Designing a nanobody against CheW

The target is the chemotaxis protein CheW from Sphaerotilus, and the sequence shown may be just one domain of it. The site is a patch of strands and loops that mixes charged side chains, hydrophobic ones and accessible backbone. All the structures and binding outcomes described here come from computation, and none has been measured.

The target's sequence: MPDPAHQYLRFALGLGRYTVDLARVKEILEIGPLTPVPMMPSFVRGVMNLRGAVVPVIDLGDRLGLGVASIGRRSCIVMVDLAVQTRDELPPMGVLVDAVDEVVDARAADHEPVPPLGTEVDPRYLRSLVRVRGVATPELDLPAVLDPAALAHAMVASTCRR

The starting nanobody's sequence: QVQLQESGGGSVQAGGSLRLSCVASGSISSLSALDWYRQAPGKQRELVAGINRQGRIEYGDFVKGRFTISRDNAKNTVYLQMDSLKPEDTAVYYCAAEQFVSPTSFESYWGHGTQVTVSS

The two are predicted to dock like this:
Amino acid sequence: MPDPAHQYLRFALGLGRYTVDLARVKEILEIGPLTPVPMMPSFVRGVMNLRGAVVPVIDLGDRLGLGVASIGRRSCIVMVDLAVQTRDELPPMGVLVDAVDEVVDARAADHEPVPPLGTEVDPRYLRSLVRVRGVATPELDLPAVLDPAALAHAMVASTCRR
Amino acid sequence: QVQLQESGGGSVQAGGSLRLSCVASGSISSLSALDWYRQAPGKQRELVAGINRQGRIEYGDFVKGRFTISRDNAKNTVYLQMDSLKPEDTAVYYCAAEQFVSPTSFESYWGHGTQVTVSS
Repeated sequence: MPDPAHQYLRFALGLGRYTVDLARVKEILEIGPLTPVPMMPSFVRGVMNLRGAVVPVIDLGDRLGLGVASIGRRSCIVMVDLAVQTRDELPPMGVLVDAVDEVVDARAADHEPVPPLGTEVDPRYLRSLVRVRGVATPELDLPAVLDPAALAHAMVASTCRR
Repeated sequence: QVQLQESGGGSVQAGGSLRLSCVASGSISSLSALDWYRQAPGKQRELVAGINRQGRIEYGDFVKGRFTISRDNAKNTVYLQMDSLKPEDTAVYYCAAEQFVSPTSFESYWGHGTQVTVSS
């Protein structure tokens, strides 16, 4: 019996390609108007109204140090679920990506450990490397990237750089 | 299933014009991007122009204002007006489309291509 494949969403941030566990993806939305939030770092791109709820939108590339996204024809918002072993429901969040490419299947053998150096994104934000058609593609650790404490630290650092 | 049908290709002298059309049909719910790519023999496929449902447009660097993309959402049709054509524009031009049908289903579609030949 073959091992079941696990599914990942592959997407673009700038010239790079990244993956996230598809189980974290609630829906993918066309980008619409965002309301800026004053006094926030650039990676908090704004808020949107989603079926009556106010949802923050994070510029994922900017959050990872890859540069502020230019919204283009393939830009979209990936709605993500960050609830992990919590009794309280976390609010929904959207992440802005430059394009969504595909859903890929990967088995345990297709994963490699994150190297300690040499990745464009800080290894603490990566869960693994997923080999997609022979190319090692970083898997983001969304809870680490979007953790409220980690975002608070990044907001302090961004403000000091003004 | 989504089918893409290109039309409008052909032969033209340098400096001439052609207008390509691509009609999307089938099980379409919401096509996000409709694009034109081209591929000359022995070369990689490259973006010519793309337009999304909201009208955001991107052109390949080589276009330099010579081509204009437009989209009729009611007809699920994308057009490429090609002016000031050069022999290096000779290629097969492909229509491409993207559609998300659910978080677990992402679909990308390609037409069969239409030949554009520009003679000097």

Residues are numbered sequentially along each chain, without an antibody numbering scheme. At the start, the binder's Asp35, Leu47, Asn52 and Glu58 gather around the target's Arg73, while Arg56 rests against the target's Ile71 and Gly72. The binder's Arg53 and Gln54 meet the target's Glu30. From CDR3, Glu98 pairs with the target's Arg74, and Phe100 and Phe106 lie against the target's strands. Each round edits the best design so far, called the baseline.

What happens when the binder takes Glu58→Ser in CDR2 together with Phe106→His in CDR3? Predicted affinity is far lower, and the baseline stays. Glu58 forms a salt bridge with the target's Arg73, lies against it and hydrogen bonds to its backbone, while Phe106 rests on the target's Asp101 and Glu102. Serine is short and uncharged, and histidine is more polar than phenylalanine. The variant cannot be placed reliably on the target. Losing the salt bridge is a plausible cause, but the two edits cannot be judged separately.

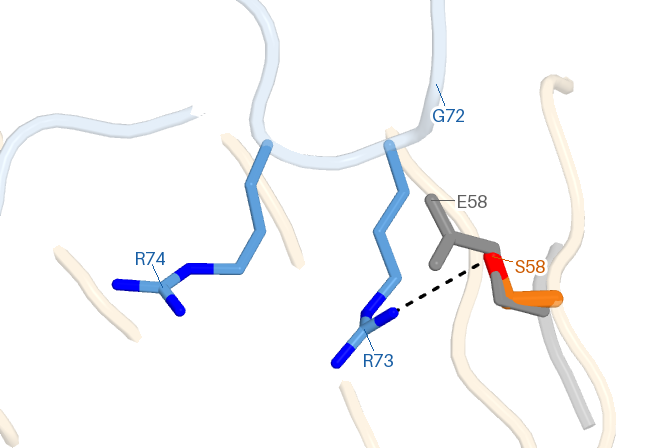
Glu58→Ser beside the target's Gly72, Arg73 and Arg74, with the old side chain in gray, the new one in orange and target residues in blue. In every panel, a dashed line is a polar contact in that particular model; a bond that most other predictions lack is treated as absent in the text.

How does the binder fare with Glu98→Gln in CDR3? It ranks far worse, so Glu98 stays. The glutamate forms a salt bridge with the target's Arg74, and with glutamine no dependable binding pose emerges. The two side chains have almost the same size and shape, which points to the negative charge as the feature that matters.

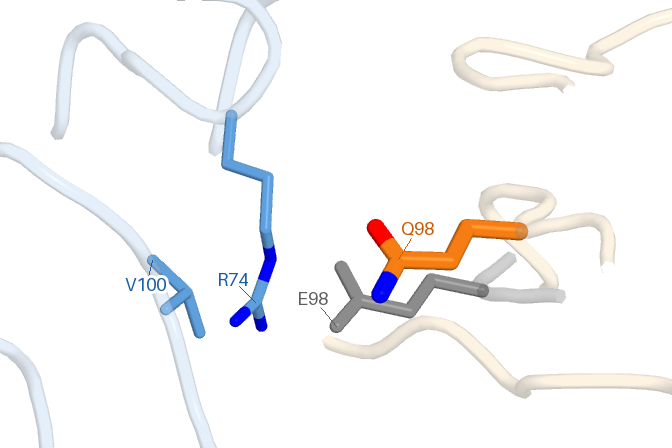
Glu98→Gln near the target's Arg74 and Val100.

And if the same loop takes Phe100→Gln? This is computed to be favorable, and Gln100 joins the baseline. The phenylalanine lies against the target's Ile28 and Val100, whereas the glutamine hydrogen bonds to the backbone of Ile28. The binder's Phe106 also gives up the target's Asp101 and picks up Ile28. A likely reading is that the backbone gains a polar partner while another ring takes over some of the hydrophobic contact.

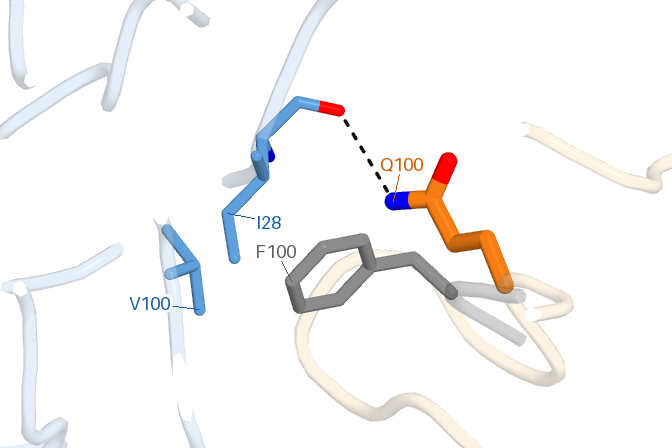
Phe100→Gln with the target's Ile28 and Val100.

What comes of pairing Asn52→Trp with Arg56→Leu, both in CDR2? The design ranks far worse, and neither edit is kept. Asn52 touches the target's Arg73 and hydrogen bonds to its backbone, and Arg56 stretches along the target's Ile71, Gly72 and Arg73. The variant has no trustworthy pose. Tryptophan may be too bulky for the asparagine's place, or leucine too short to cover the loop, and this round cannot say which.

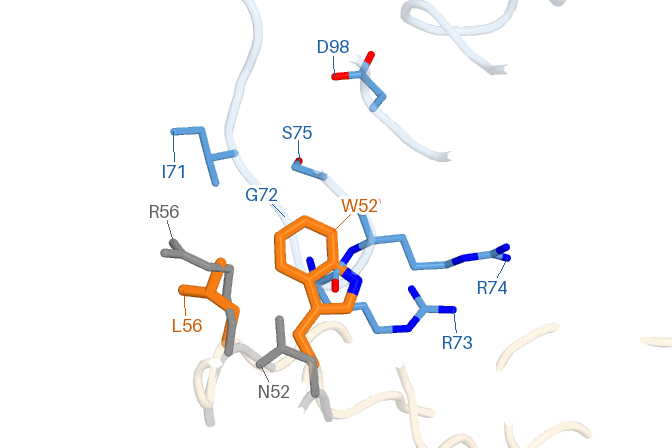
Asn52→Trp and Arg56→Leu, laid onto the earlier design's pose, with the target's Ile71 to Ser75 and Asp98.

Does Arg53→His in CDR2 make a difference? Predicted affinity is about the same, and the baseline keeps arginine. Its salt bridge with the target's Glu30 becomes a hydrogen bond from histidine to the same residue. A polar contact apparently serves here about as well as a full charge pair.

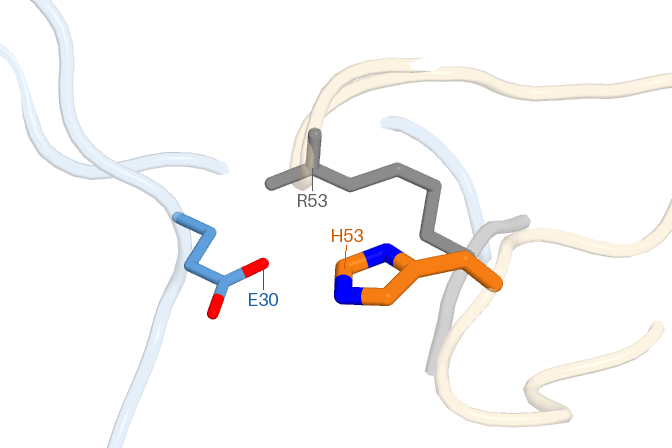
Arg53→His opposite the target's Glu30.

What about Arg53→Tyr at that same position? The edit is computed to be unfavorable and is dropped. Tyrosine only grazes the target's Glu30, with neither arginine's salt bridge nor histidine's hydrogen bond. Its hydroxyl could donate such a bond, but the long, rigid side chain probably puts it in the wrong place. Together, the three residues suggest that position 53 needs a polar group that actually engages Glu30.

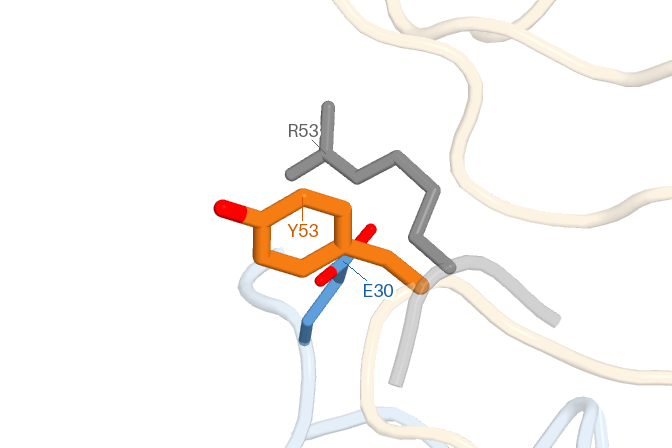
Arg53→Tyr opposite the target's Glu30.

Over in CDR1, what does Ser32→Arg do? Predicted affinity is higher, and Arg32 is carried forward. The serine has no consistent contact with the target, while the longer arginine reaches Glu30 and lies against it. The binder's Gln54 also regains a hydrogen bond to Glu30 and loses one to the backbone of the target's Ile31. Added contact and a positive charge near an acid may both help, although Arg32 forms no salt bridge in this structure.

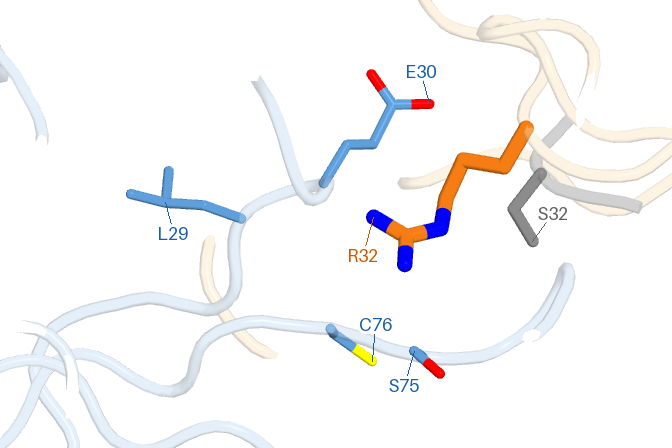
Ser32→Arg near the target's Leu29, Glu30, Ser75 and Cys76.

How does Asn52→Asp, beside the target's arginine loop, turn out? It ranks worse, and the asparagine remains. Aspartate still touches the target's Arg73 but loses the hydrogen bond to its backbone. The binder's Glu58 loses its bond to that backbone too, and a new one from Arg56 to the backbone of the target's Ile31 evidently does not compensate. Asparagine can donate a hydrogen bond and a charged aspartate cannot, which may outweigh any attraction to the nearby arginine.

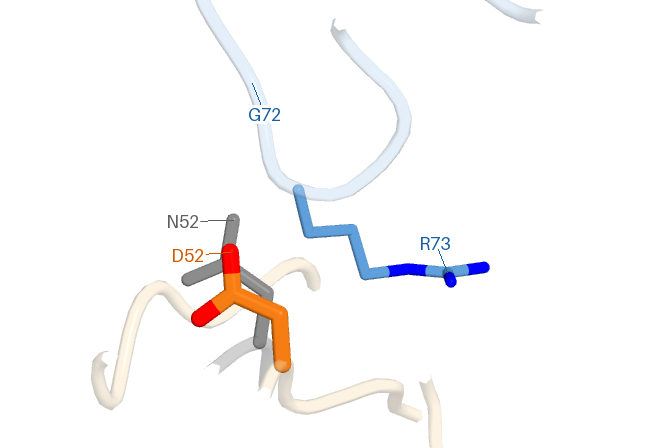
Asn52→Asp beside the target's Gly72 and Arg73.

Suppose the binder takes two tyrosines, Arg56→Tyr and Phe106→Tyr: what follows? Predicted affinity is lower, so the baseline is unchanged. Arg56 covers the target's Ile71, Gly72 and Arg73 and hydrogen bonds to the backbone of Ile71, whereas Tyr56 simply rests on Ile31 and Ile71. Tyr106 touches the target's Ile28 and Val100, just as phenylalanine does. The binder's Gln54 loses its hydrogen bond to the target's Glu30. Either edit could be responsible.

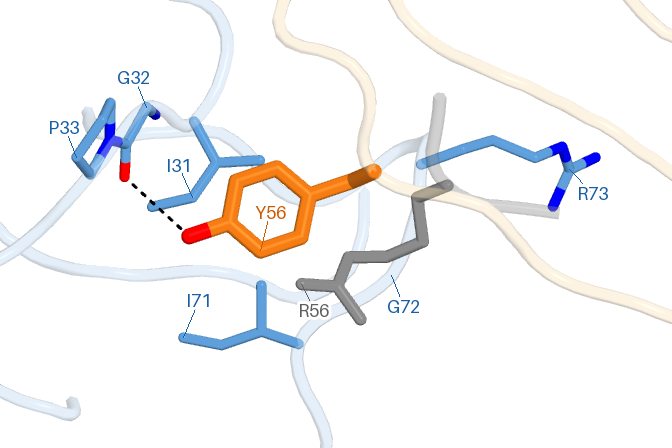
Arg56→Tyr with the target's Ile31 to Pro33 and Ile71 to Arg73.

What does Arg56→Tyr do alone? The design ranks about level with the baseline, which keeps Arg56. Tyrosine gives up the backbone hydrogen bond and the contact with the target's Arg73, but holds Ile71 and Gly72 and adds Ile31. That looks like an even trade. It also suggests that the previous round's loss comes from Tyr106 or from the combination, perhaps because a hydroxyl is poorly suited to the hydrophobic surface facing position 106.

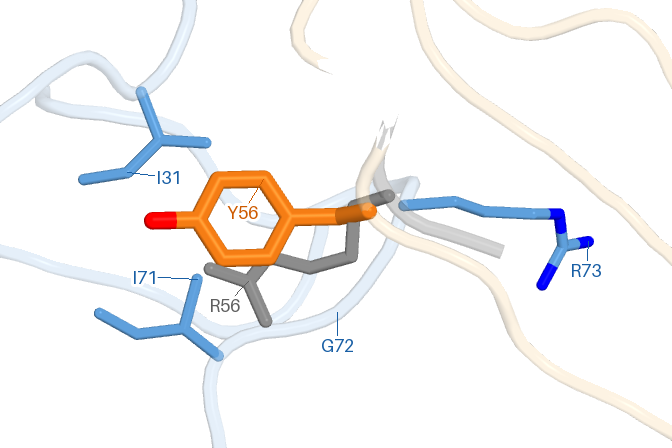
Arg56→Tyr against the target's Ile31, Ile71, Gly72 and Arg73.

Where do Glu58→Asp and Phe106→Leu lead when made together? The pair is computed to be favorable, and both enter the baseline. Asp58 keeps everything the glutamate does: the salt bridge with the target's Arg73, the hydrogen bond to its backbone, and contact with Gly72 and Arg73. Leu106 stays on the target's Val100 but no longer reaches Ile28, and the binder's Ala33 now touches Arg73. Both edits shrink a side chain while keeping its acidic or hydrophobic character, which may allow a closer fit. Neither can be given the credit alone.

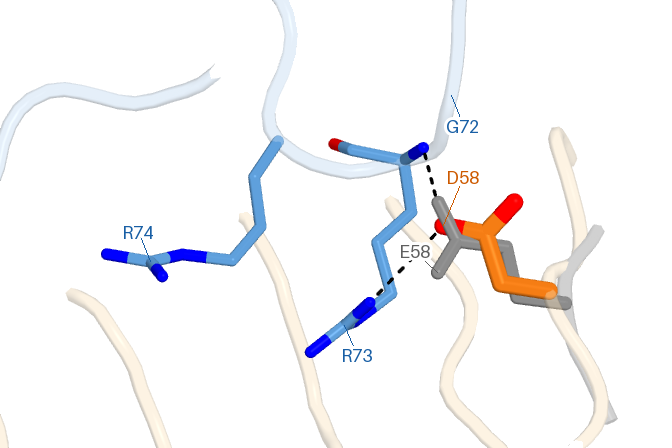
Glu58→Asp beside the target's Gly72, Arg73 and Arg74.

What is the effect of one added methyl group, Gly50→Ala in CDR2? Predicted affinity is far lower, and glycine stays. Gly50 hardly meets the target's Arg73, whereas alanine presses against it, and the binder's Ala33, Leu47 and Arg56 all lose their contact with that arginine. The binder's Arg32 gains a salt bridge with the target's Glu30, but this does not rescue the design. The methyl probably fills space that Arg73 needs and nudges it away from its other partners.

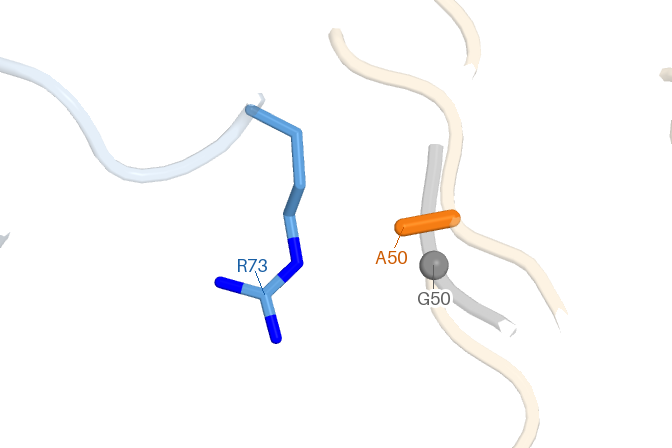
Gly50→Ala next to the target's Arg73.

How do Ala33→Val in CDR1 and Arg56→Tyr in CDR2 fare as a pair? The ranking is essentially unchanged, and neither is adopted. Valine extends alanine's contact with the target's Arg73 to Arg74 as well. Tyr56 again exchanges the target's Arg73 for Ile31, and the binder's Thr104 picks up the target's Leu22. These extra contacts bring no predicted gain, though the two edits could be offsetting each other.

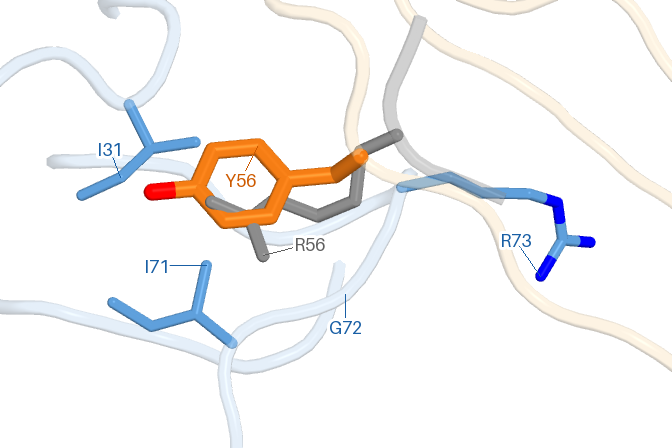
Arg56→Tyr among the target's Ile31, Ile71, Gly72 and Arg73.

What happens with Arg56→Tyr by itself on this newer baseline? Once more, predicted affinity holds about steady, and arginine is retained. The ring lies on the target's Ile31, Ile71 and Gly72, while the binder's Thr104 shifts from the target's Val25 to Leu22. On two different baselines, then, a long basic side chain and an aromatic one appear to cover this surface comparably well.

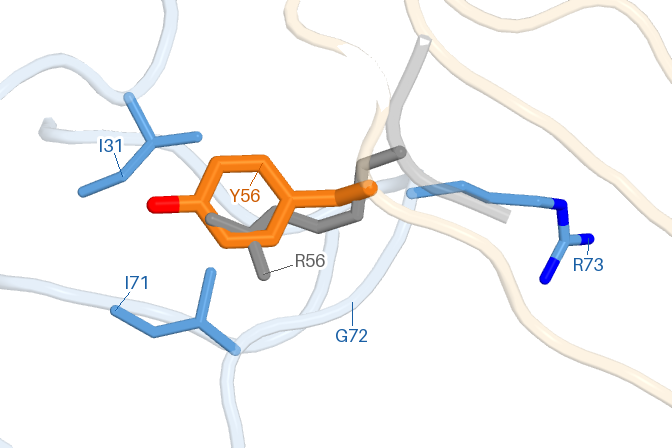
Arg56→Tyr with the target's Ile31 and Ile71 to Arg73.

And Ala33→Val by itself? It ranks about the same, so Ala33 stays. Valine again touches the target's Arg73 and Arg74, where alanine touches only Arg73. Both edits of the earlier pair are therefore roughly neutral. Position 33 seems to have room for a little more bulk, without any reward for it.

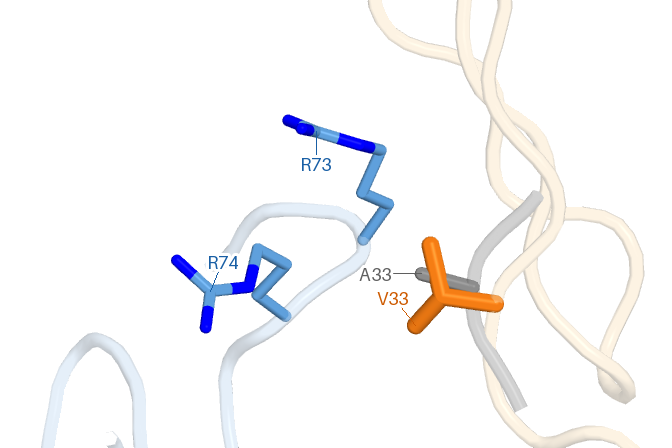
Ala33→Val beside the target's Arg73 and Arg74.

The best design overall carries Ser32→Arg, Glu58→Asp, Phe100→Gln and Phe106→Leu. It ranks far better than the starting nanobody, and its interface is predicted with confidence.

Its sequence: QVQLQESGGGSVQAGGSLRLSCVASGSISSLRALDWYRQAPGKQRELVAGINRQGRIDYGDFVKGRFTISRDNAKNTVYLQMDSLKPEDTAVYYCAAEQQVSPTSLESYWGHGTQVTVSS

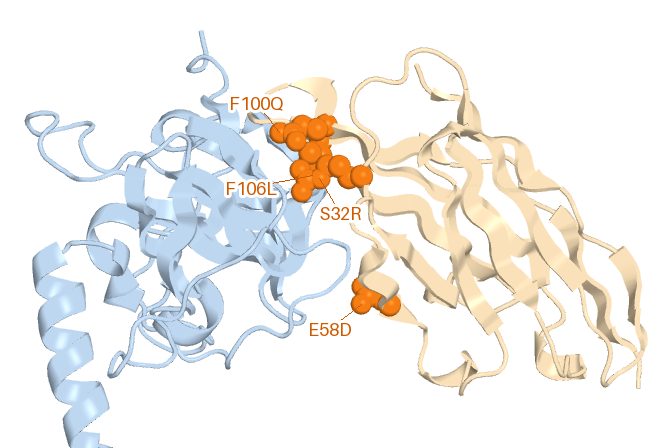
The whole final complex, with the target in pale blue, the binder in pale orange and the side chains that differ from the start as orange spheres.

The predictions favor a binder built around the target's two arginines. For Arg73, they favor a pocket with acids at binder positions 35 and 58, a hydrogen bond from Tyr37, contact from Ala33 and Leu47, and a neutral Asn52 bonding to the backbone. Positions 35, 37 and 47 are never varied, so their roles rest on the structures alone. Glycine at 50 appears to keep the pocket open. For the target's Arg74, the predictions favor a negative charge at 98.

Around the target's Glu30, they favor arginine at 32 and arginine or histidine at 53, with Gln54 adding a hydrogen bond. Position 56 accepts arginine or tyrosine over the target's Ile71 and Gly72. In CDR3, Gln100 and Pro103 bond to the backbone of the target's Ile28, and a hydrophobic side chain at 106, leucine in the best design, covers the target's Val100.

The predictions disfavor neutralizing position 98, adding even a methyl at 50, and placing aspartate at 52 or tyrosine at 53. They also disfavor three pairs: Ser58 with His106, Trp52 with Leu56, and Tyr56 with Tyr106. More contact is not enough by itself, and the favored designs add or adjust contacts while leaving the partners of Arg73 and Arg74 in place.